The target is an RNA polymerase sigma factor of the sigma-70 family from Alkaliphilus peptidifermentans.

Target sequence: MVGYRHQISNQGGNIMGIGKFKMDTSKELQGVLSNINQLSSLRYTSSGYDASDILIDYLRAYEKAGLTEKQEKIINLVYKREYTQKEAAEILGCSQQAVQQHIKASFKKIVEAYKGDLPGEQGK

Starting nanobody, numbered sequentially along the chain: QVQLVESGGGLVQAGGSLRLSCAASGFTISSRFTAWYRQAPGKEREWVAAISPRNGYTRYADSVKGRFTISRDNAKNTVYLQMNSLKPEDTAVYYCNVDRDTSRPFSPDYWGQGTQVTVSA

The two are predicted to dock like this:
């Protein structure tokens, strides 16, 4: 638990520092994904438009990233279902190191897709 | 069939306590992110508390920190919200929401029908 999780500082329906929730780096993306369930839960509140904006940006990047089926499954197991990487490896029948490498590759793809989706930057 | 049923609401005087239950049938609650929300008449819905699926990490809205405790009993397939030191402003319908499971960030969740909590001055 401790080694993979970033806590989002929020106060009952507001996400502090909306301009601070970027996904320009793998570290920033780790923060979003480690808190994906909490962010998703905030969508159902009056202050949830900020959480929804972050999640919409993530979804767009995710859809454009071109993750393999295995990479999608790993992201779901580790971040949505909150299995450890070891548990995900056991479920998938591969090594923990392979899971870690798939996550690293997935993060690279998502970050690159997010950066390519920035307003006014595409198709020039 | 799949259901979430909230219970434990009622009328209580300020300073009192209630324990809400969110009981799942038709699916297993133990590995799922669960959150409580509340909505008072004429007000917008407010997030109250949440519990993480595996490690049981809990989070609370500032308005309820130190007074409310969320917990999970996997054997009973139930999540609880213990509400102490209740105030009139806690009056609302309380709803339980459980993550449905998906390979995607957005998916439909399971919702209960709600349970009324009324705190008199």
């Amino acid at each position: 638990m401790v080694g993979y999780r970033h806590q989002i500082s929020n106060q009952g329906g507001n996400i502090m520092g909306i301009g601070k929730f970027k996904m320009d780096t793998s570290k920033e993306l780790q923060g979003v994904l480690s808190n994906i369930n909490q962010l998703s839960s905030l969508r159902y509140t009056s202050s949830g438009y900020d959480a929804s904006d972050i999640l919409i940006d993530y979804l767009r990047a995710y859809e454009k990233a071109g993750l393999t089926e295995k990479q999608e499954k790993i992201i779901n197991l580790v971040y949505k279902r909150e299995y450890t990487q070891k548990e995900a490896a056991e479920i998938l029948g591969c090594s923990q190191q392979a899971v870690q490498q798939h996550i690293k590759a997935s993060f690279k793809k998502i970050v690159e897709a997010y950066k390519g989706d920035l307003p006014g930057e595409q198709g020039k | 069939q799949v259901q979430l049923v909230e219970s434990g609401g009622g009328l209580v005087q300020a300073g009192g306590s209630l324990r809400l239950s969110c009981a799942a049938s038709g699916f297993t609650i133990s590995s799922r992110f669960t959150a409580w929300y509340r909505q008072a008449p004429g007000k917008e819905r407010e997030w109250v508390a949440a519990i993480s699926p595996r490690n049981g990490y809990t989070r609370y809205a500032d308005s309820v920190k130190g007074r409310f405790t969320i917990s999970r009993d996997n054997a009973k397939n139930t999540v609880y919200l213990q509400m102490n030191s209740l105030k009139p402003e806690d009056t609302a319908v309380y709803y339980c929401n459980v993550d449905r499971d998906t390979s995607r960030p957005f998916s439909p969740d399971y919702w209960g029908q709600g349970t009324q909590v009324t705190v008199s001055a």

All structures and binding effects here are computed predictions, not measurements.

Problem: The binder's framework residue Asn97 only grazes target Tyr44. What does Asn97Phe do?

Solution: It causes a large predicted loss, and Asn97 stays. No reliable binding pose emerges, perhaps because the ring has too little room.

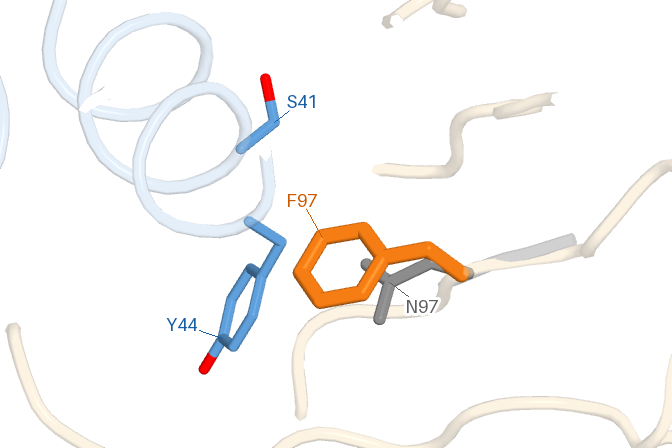
Asn97Phe near target Ser41 and Tyr44, with the old side chain gray, the new one orange and target residues blue. The close-ups each come from a single predicted structure, whose polar contacts are dashed; some don't hold up in repeat predictions, and the text doesn't count them.

Problem: Asp109, in the binder's CDR3 loop, forms a salt bridge with target Arg43, and both hydrogen-bonds to and rests against target Tyr44. How does Asp109Val fare?

Solution: This is a predicted gain and becomes the baseline, the design on which further changes are made. Valine keeps only the packing against Tyr44. Binder Thr102 now meets target Arg81, while binder Asp101 loses its salt bridge to it. Aspartate's polar bonds may not have repaid the cost of drawing its charge out of water.

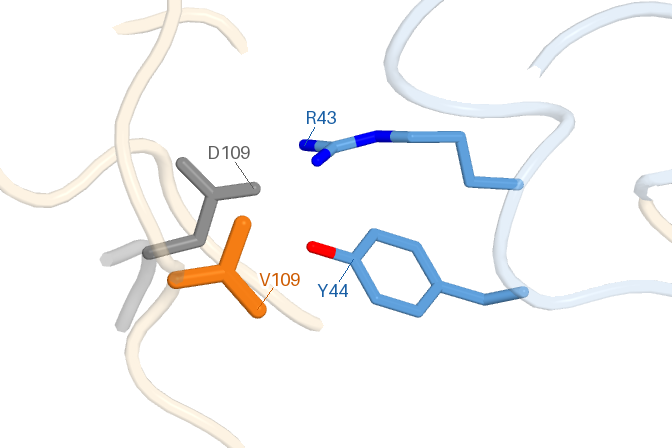
Asp109Val beside target Arg43 and Tyr44.

Problem: CDR3's Phe106 lies against target Leu55 and Leu59. What follows from Phe106Asp?

Solution: A large predicted loss follows, so the baseline stands. The binder can no longer be placed with confidence, suggesting that this design depends on the ring as a hydrophobic anchor.

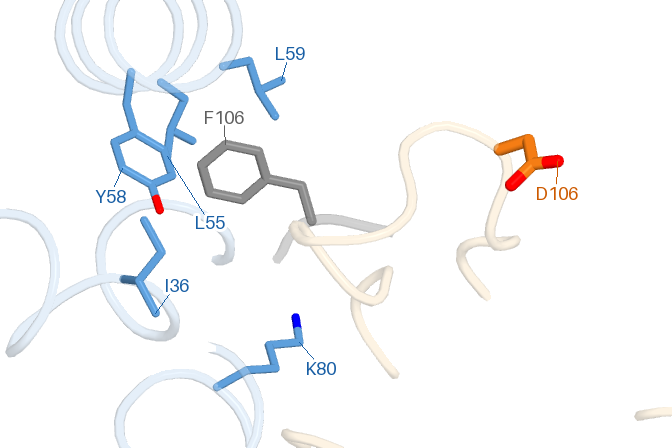
Phe106Asp overlaid on the baseline pose, near target Leu55, Tyr58 and Leu59.

Problem: Phe33 in CDR1 touches target Asn37 and Ser41. What happens when Phe33Tyr adds a hydroxyl?

Solution: The design shows a predicted loss and is set aside. Tyrosine still touches Asn37 and hydrogen-bonds to target Gln38, but leaves Ser41. The hydroxyl probably disturbs how the ring sits on this helix.

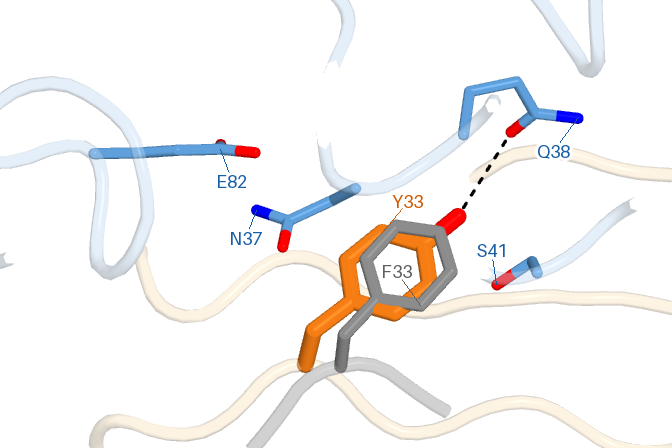
Phe33Tyr with target Asn37, Gln38 and Ser41.

Problem: CDR1's Ser31 makes only glancing contact with target Arg81. What is the effect of Ser31Asp?

Solution: A predicted gain makes this the new baseline. Asp31 has no stable target contact, but hydrogen bonds appear from binder Trp47 to target Ser41 and from binder Arg54 to the backbone of target Glu82. Attraction toward Arg81 may help, though direct contacts do not explain the result.

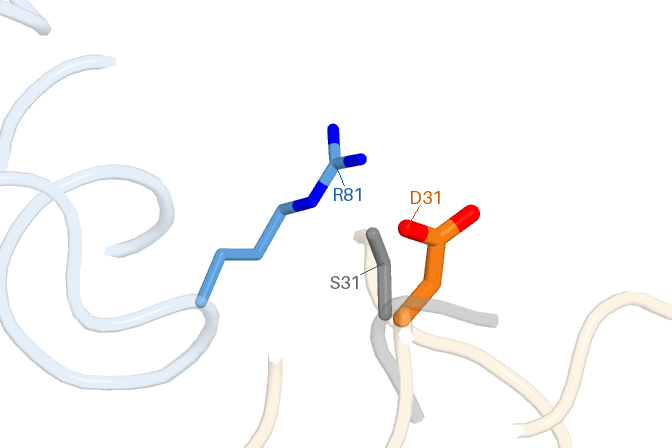
Ser31Asp near target Arg81.

Problem: Arg54 in CDR2 hydrogen-bonds to the target backbone at Arg81 and Glu82 and leans on Tyr83. How does Arg54Tyr compare?

Solution: It brings a large predicted loss, and Arg54 remains. No dependable pose is found. A rigid ring probably cannot reproduce the backbone bonds made by arginine's long side chain.

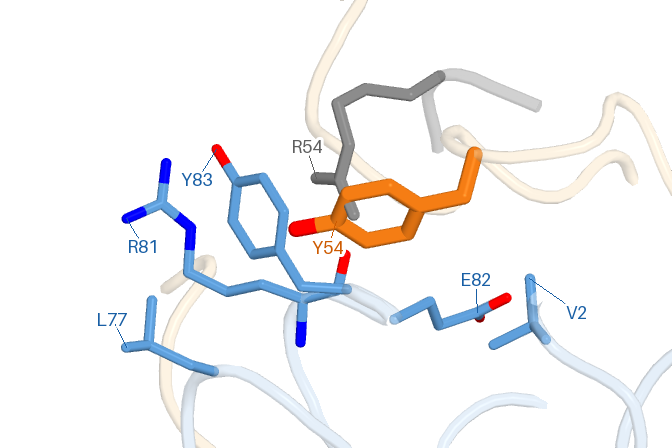
Arg54Tyr overlaid on the baseline pose, near target Arg81, Glu82 and Tyr83.

Problem: Val109 in CDR3 rests on target Tyr44. What does Val109Lys do?

Solution: Predicted binding is about unchanged, so valine stays. Lysine also packs against Tyr44, despite bringing its positive charge near target Arg43. Hydrocarbon contact with the ring seems to matter more here than charge pairing.

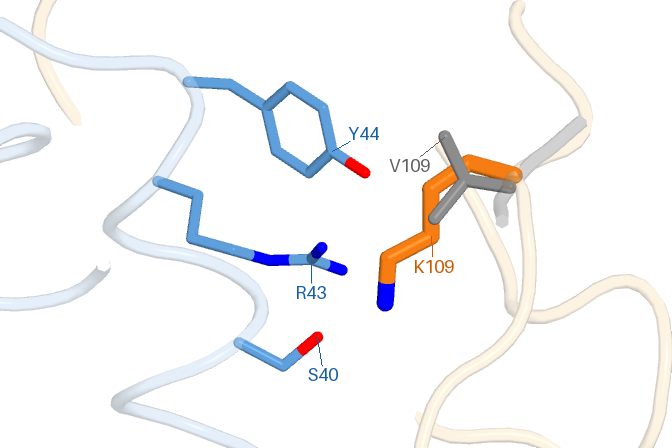
Val109Lys with target Ser40, Arg43 and Tyr44.

Problem: CDR3's Ser103 brushes target Asn76. What comes of Ser103Ala?

Solution: There is no clear predicted gain or loss, and the baseline holds. Alanine brushes Asn76 too, so the hydroxyl appears dispensable. Elsewhere, binder Tyr57 and Arg59 part from target Arg5.

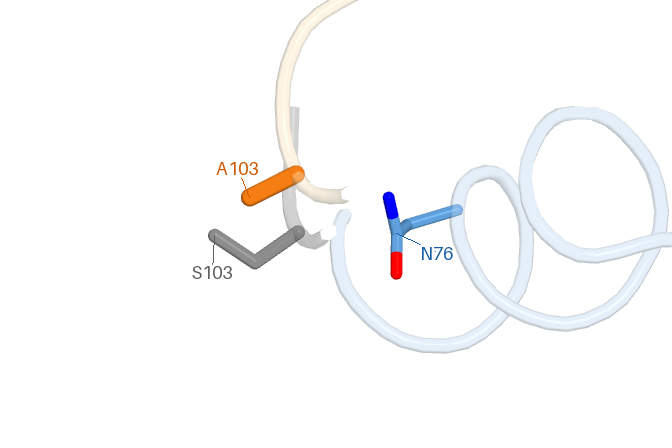
Ser103Ala beside target Asn76.

Problem: Arg59 in CDR2 lies against target Gln38 and near the like charge of target Arg5. How does Arg59Leu fare?

Solution: The prediction is level, and Arg59 is kept. Leucine preserves the Gln38 contact and removes the like-charge pairing. Binder Thr102 gains a hydrogen bond to target Arg81 while binder Ser52 loses its bond to target Glu82, so the effects may cancel.

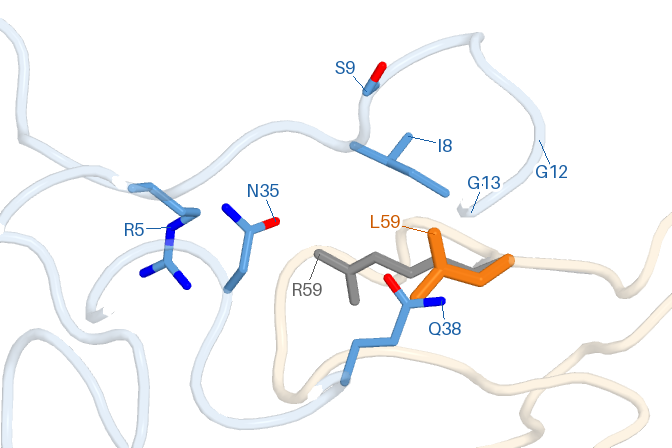
Arg59Leu with target residues including Arg5 and Gln38.

Problem: CDR2's Ser52 hydrogen-bonds to target Glu82. What happens with Ser52Tyr?

Solution: A predicted loss leaves serine in place. Tyrosine presses against Glu82 without the hydrogen bond. Although CDR1 and CDR3 gain contacts, framework Arg45 and Trp47 lose their hydrogen bonds to the target, suggesting that the bulk unsettles the wider fit.

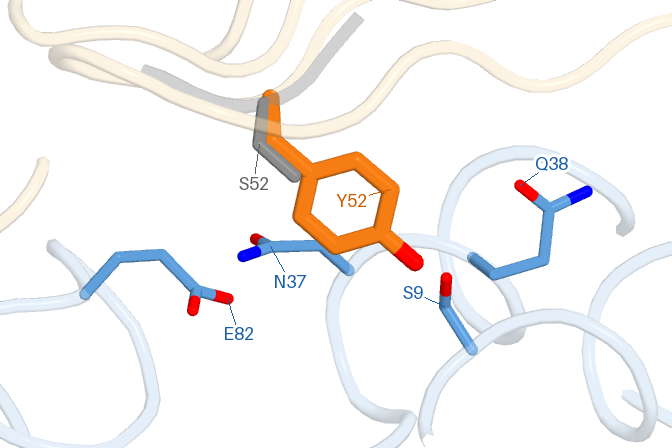
Ser52Tyr near target Asn37, Gln38 and Glu82.

Problem: In the current baseline, CDR3's Phe106 nestles among target Ile36, Leu55, Tyr58 and Leu59. What does Phe106Ser do?

Solution: The predicted loss is large, and the change is dropped. Serine makes no lasting target contact, the binder shifts, and its Trp47 loses the bond to target Ser41. This baseline apparently needs the ring to hold CDR3 on the hydrophobic patch.

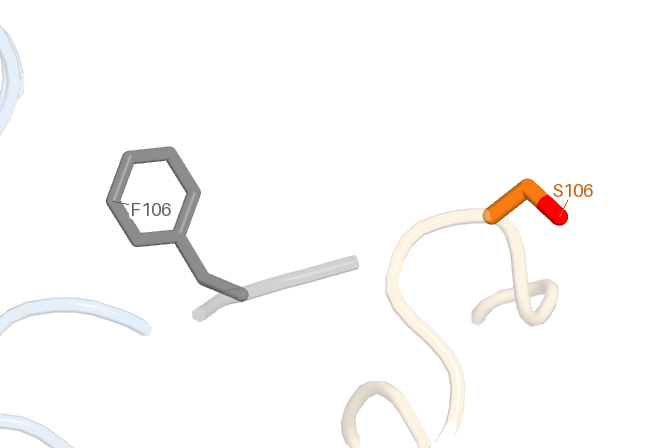
Phe106Ser with the earlier binder overlaid on the new pose and no target residue close enough to draw.

Problem: Tyr57 in CDR2 sits against target Arg5. What is the effect of Tyr57Phe?

Solution: Little changes in predicted binding, so Tyr57 stays. Phenylalanine only skims Arg5, while binder Glu46 and Asp62 pick up contacts with target Gly12 and Asn10, respectively. The Arg5 contact seems minor or replaceable.

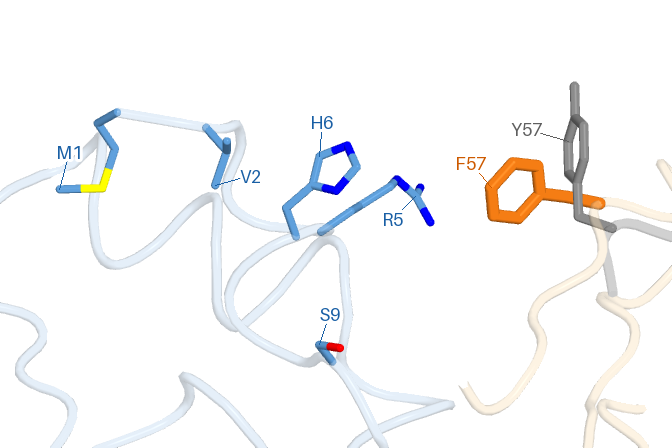
Tyr57Phe near target Arg5, His6 and Ser9.

Problem: CDR2's Thr58 has no persistent contact with the target. How does Thr58Ser compare?

Solution: It is predicted to be neutral and is not carried forward. Serine does not engage the target either, which probably explains the tie, although binder Asp31 gains a salt bridge to target Arg81.

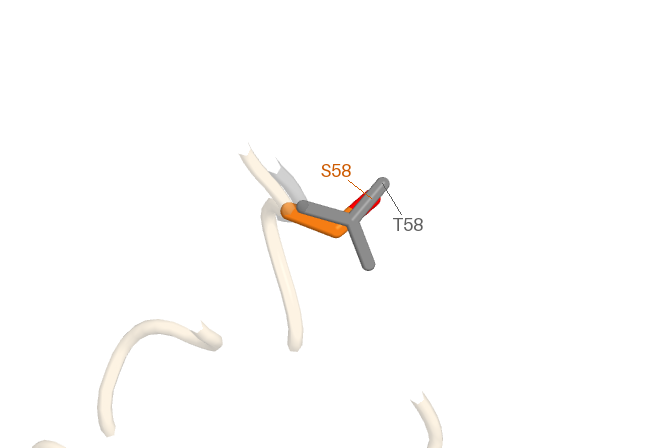
Thr58Ser, with no target residue close enough to draw.

Problem: Pro105 in CDR3 touches target Tyr62. What follows from Pro105Phe?

Solution: The result is a predicted gain and a new baseline. The ring reaches target Leu33, Ile36, Tyr58, Ile75 and Lys80. Burying this largely nonpolar surface between helices likely outweighs what is lost elsewhere, including binder Arg54's bond to the backbone of target Glu82.

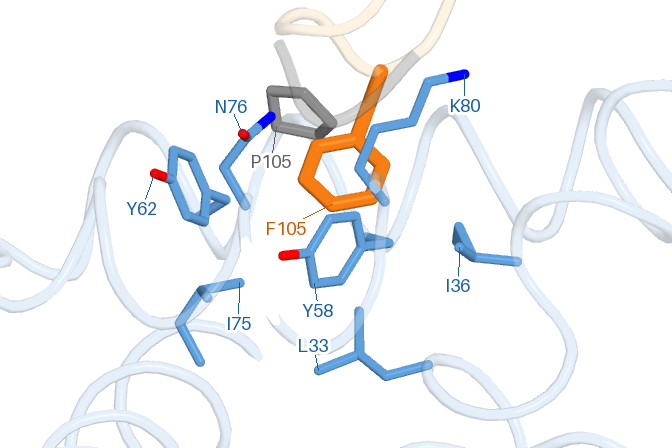
Pro105Phe among target Leu33, Ile36, Tyr58, Tyr62, Ile75 and Lys80.

Problem: CDR1's Phe33 now contacts target Asn37, Gln38 and Ser41. What does Phe33Leu do?

Solution: It produces a large predicted loss, so Phe33 remains. Leucine keeps only the Asn37 contact, and the binder changes position. Together with the tyrosine result, this suggests a preference for a flat, wholly nonpolar ring.

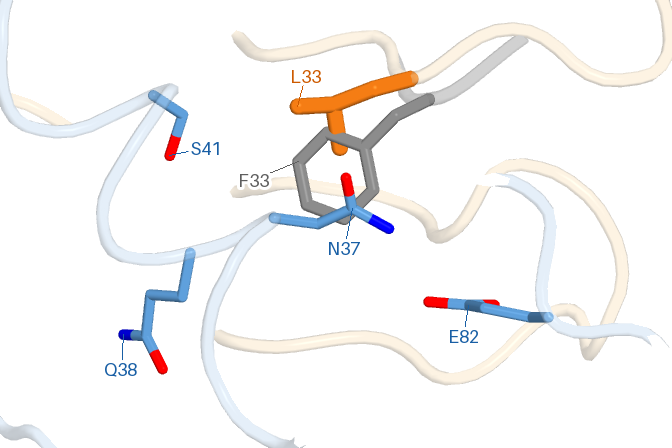
Phe33Leu with target Asn37, Gln38 and Ser41.

Problem: CDR2's Arg54 hydrogen-bonds to the backbone of target Arg81, lies near that residue's positive charge and touches target Tyr83. How does Arg54Glu fare?

Solution: The design suffers a large predicted loss and is discarded. Glutamate forms a salt bridge with Arg81 and packs against it and Tyr83, but the backbone bond is gone. Binder Trp47 also loses hold of target Ser41, and binder Arg59 loses its bond to target Gln38. Arginine's ability to donate a hydrogen bond to the backbone may count for more than matching charges.

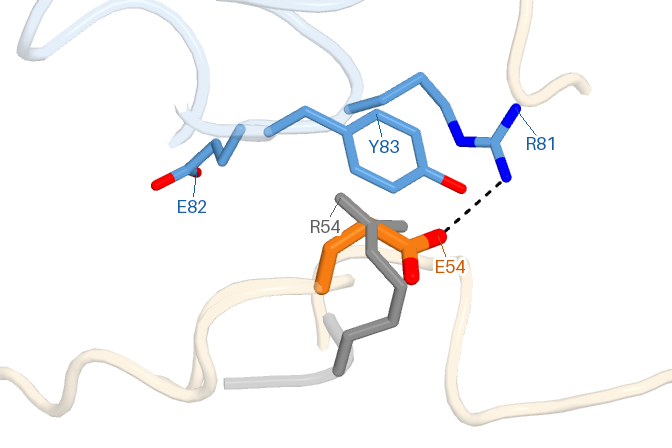
Arg54Glu beside target Arg81, Glu82 and Tyr83.

Problem: Ser52 in CDR2 still hydrogen-bonds to target Glu82. What comes of Ser52Asn?

Solution: This is a predicted loss, and the baseline is retained. Asparagine keeps the bond and adds packing, but binder Trp47 parts from target Ser41, and binder Arg54 trades its backbone bond for other contacts. As with tyrosine, a larger side chain seems to disturb its neighbours.

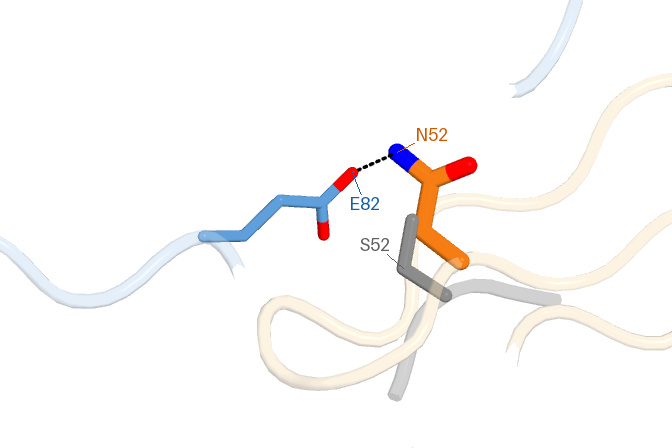
Ser52Asn beside target Glu82.

Problem: CDR3's Phe106, now next to Phe105, contacts target Leu55, Ile56 and Leu59. What does Phe106Asp do on this baseline?

Solution: It gives a predicted gain and is kept. Aspartate still lies against Leu55 and Leu59, and binder Phe105 extends to Leu59. The same change earlier caused a large predicted loss, so Phe105 has probably taken over as anchor. The contacts do not explain why aspartate is actually preferred.

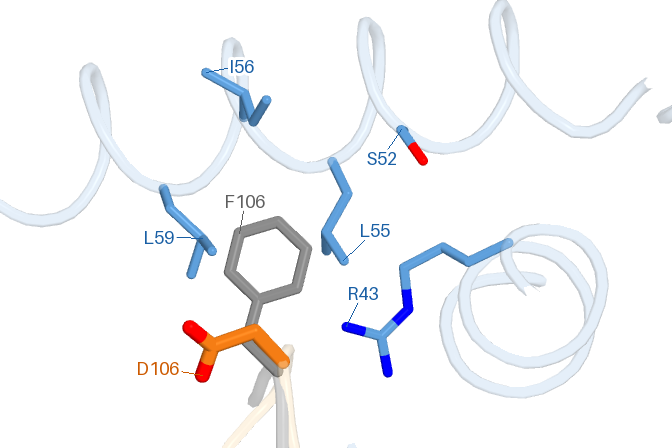
Phe106Asp near target Arg43, Leu55, Ile56 and Leu59.

The best design combines Ser31Asp, Pro105Phe, Phe106Asp and Asp109Val. It shows a large predicted gain over the start, with a confidently modelled interface.

Final sequence: QVQLVESGGGLVQAGGSLRLSCAASGFTISDRFTAWYRQAPGKEREWVAAISPRNGYTRYADSVKGRFTISRDNAKNTVYLQMNSLKPEDTAVYYCNVDRDTSRFDSPVYWGQGTQVTVSA

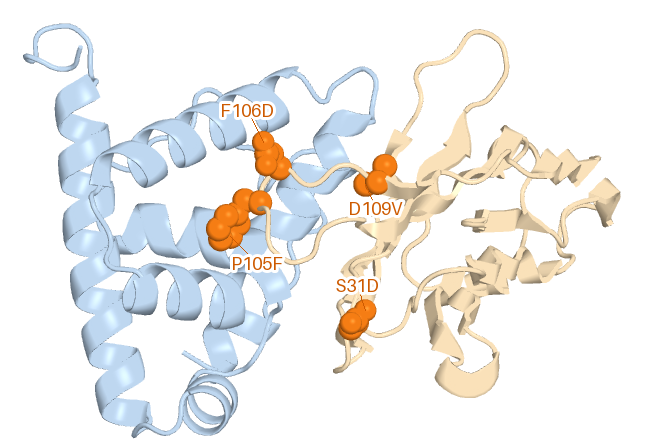
The final complex, with the target pale blue, the binder pale orange and the changed side chains as orange spheres.

Against this target, the predictions favor an aromatic anchor in CDR3, best supplied by Phe105 among target Ile36, Tyr58, Leu59, Ile75, Tyr79 and Lys80. Aspartate at binder position 106 is favored only in the design that has this anchor. At binder position 109, valine or lysine against target Tyr44 does better than aspartate, while position 31 prefers aspartate to serine for less certain reasons.

They also favor keeping the binder's plain Phe33 ring on target Asn37 and Gln38, its small Ser52 bonded to target Glu82, and its Arg54 bonded to the backbone of target Arg81. Framework Tyr37, Arg45, Trp47 and Trp111 contact the target around Ser41 and Tyr44, though no change tests them directly.

The predictions argue against a bulky ring at binder position 97, larger residues at 52, the tested replacements for Phe33 and Arg54, and leaving the hydrophobic patch without a ring. A new salt bridge alone is no assurance of a predicted gain, and a change that loses on one baseline can be worth retrying once its neighbours differ.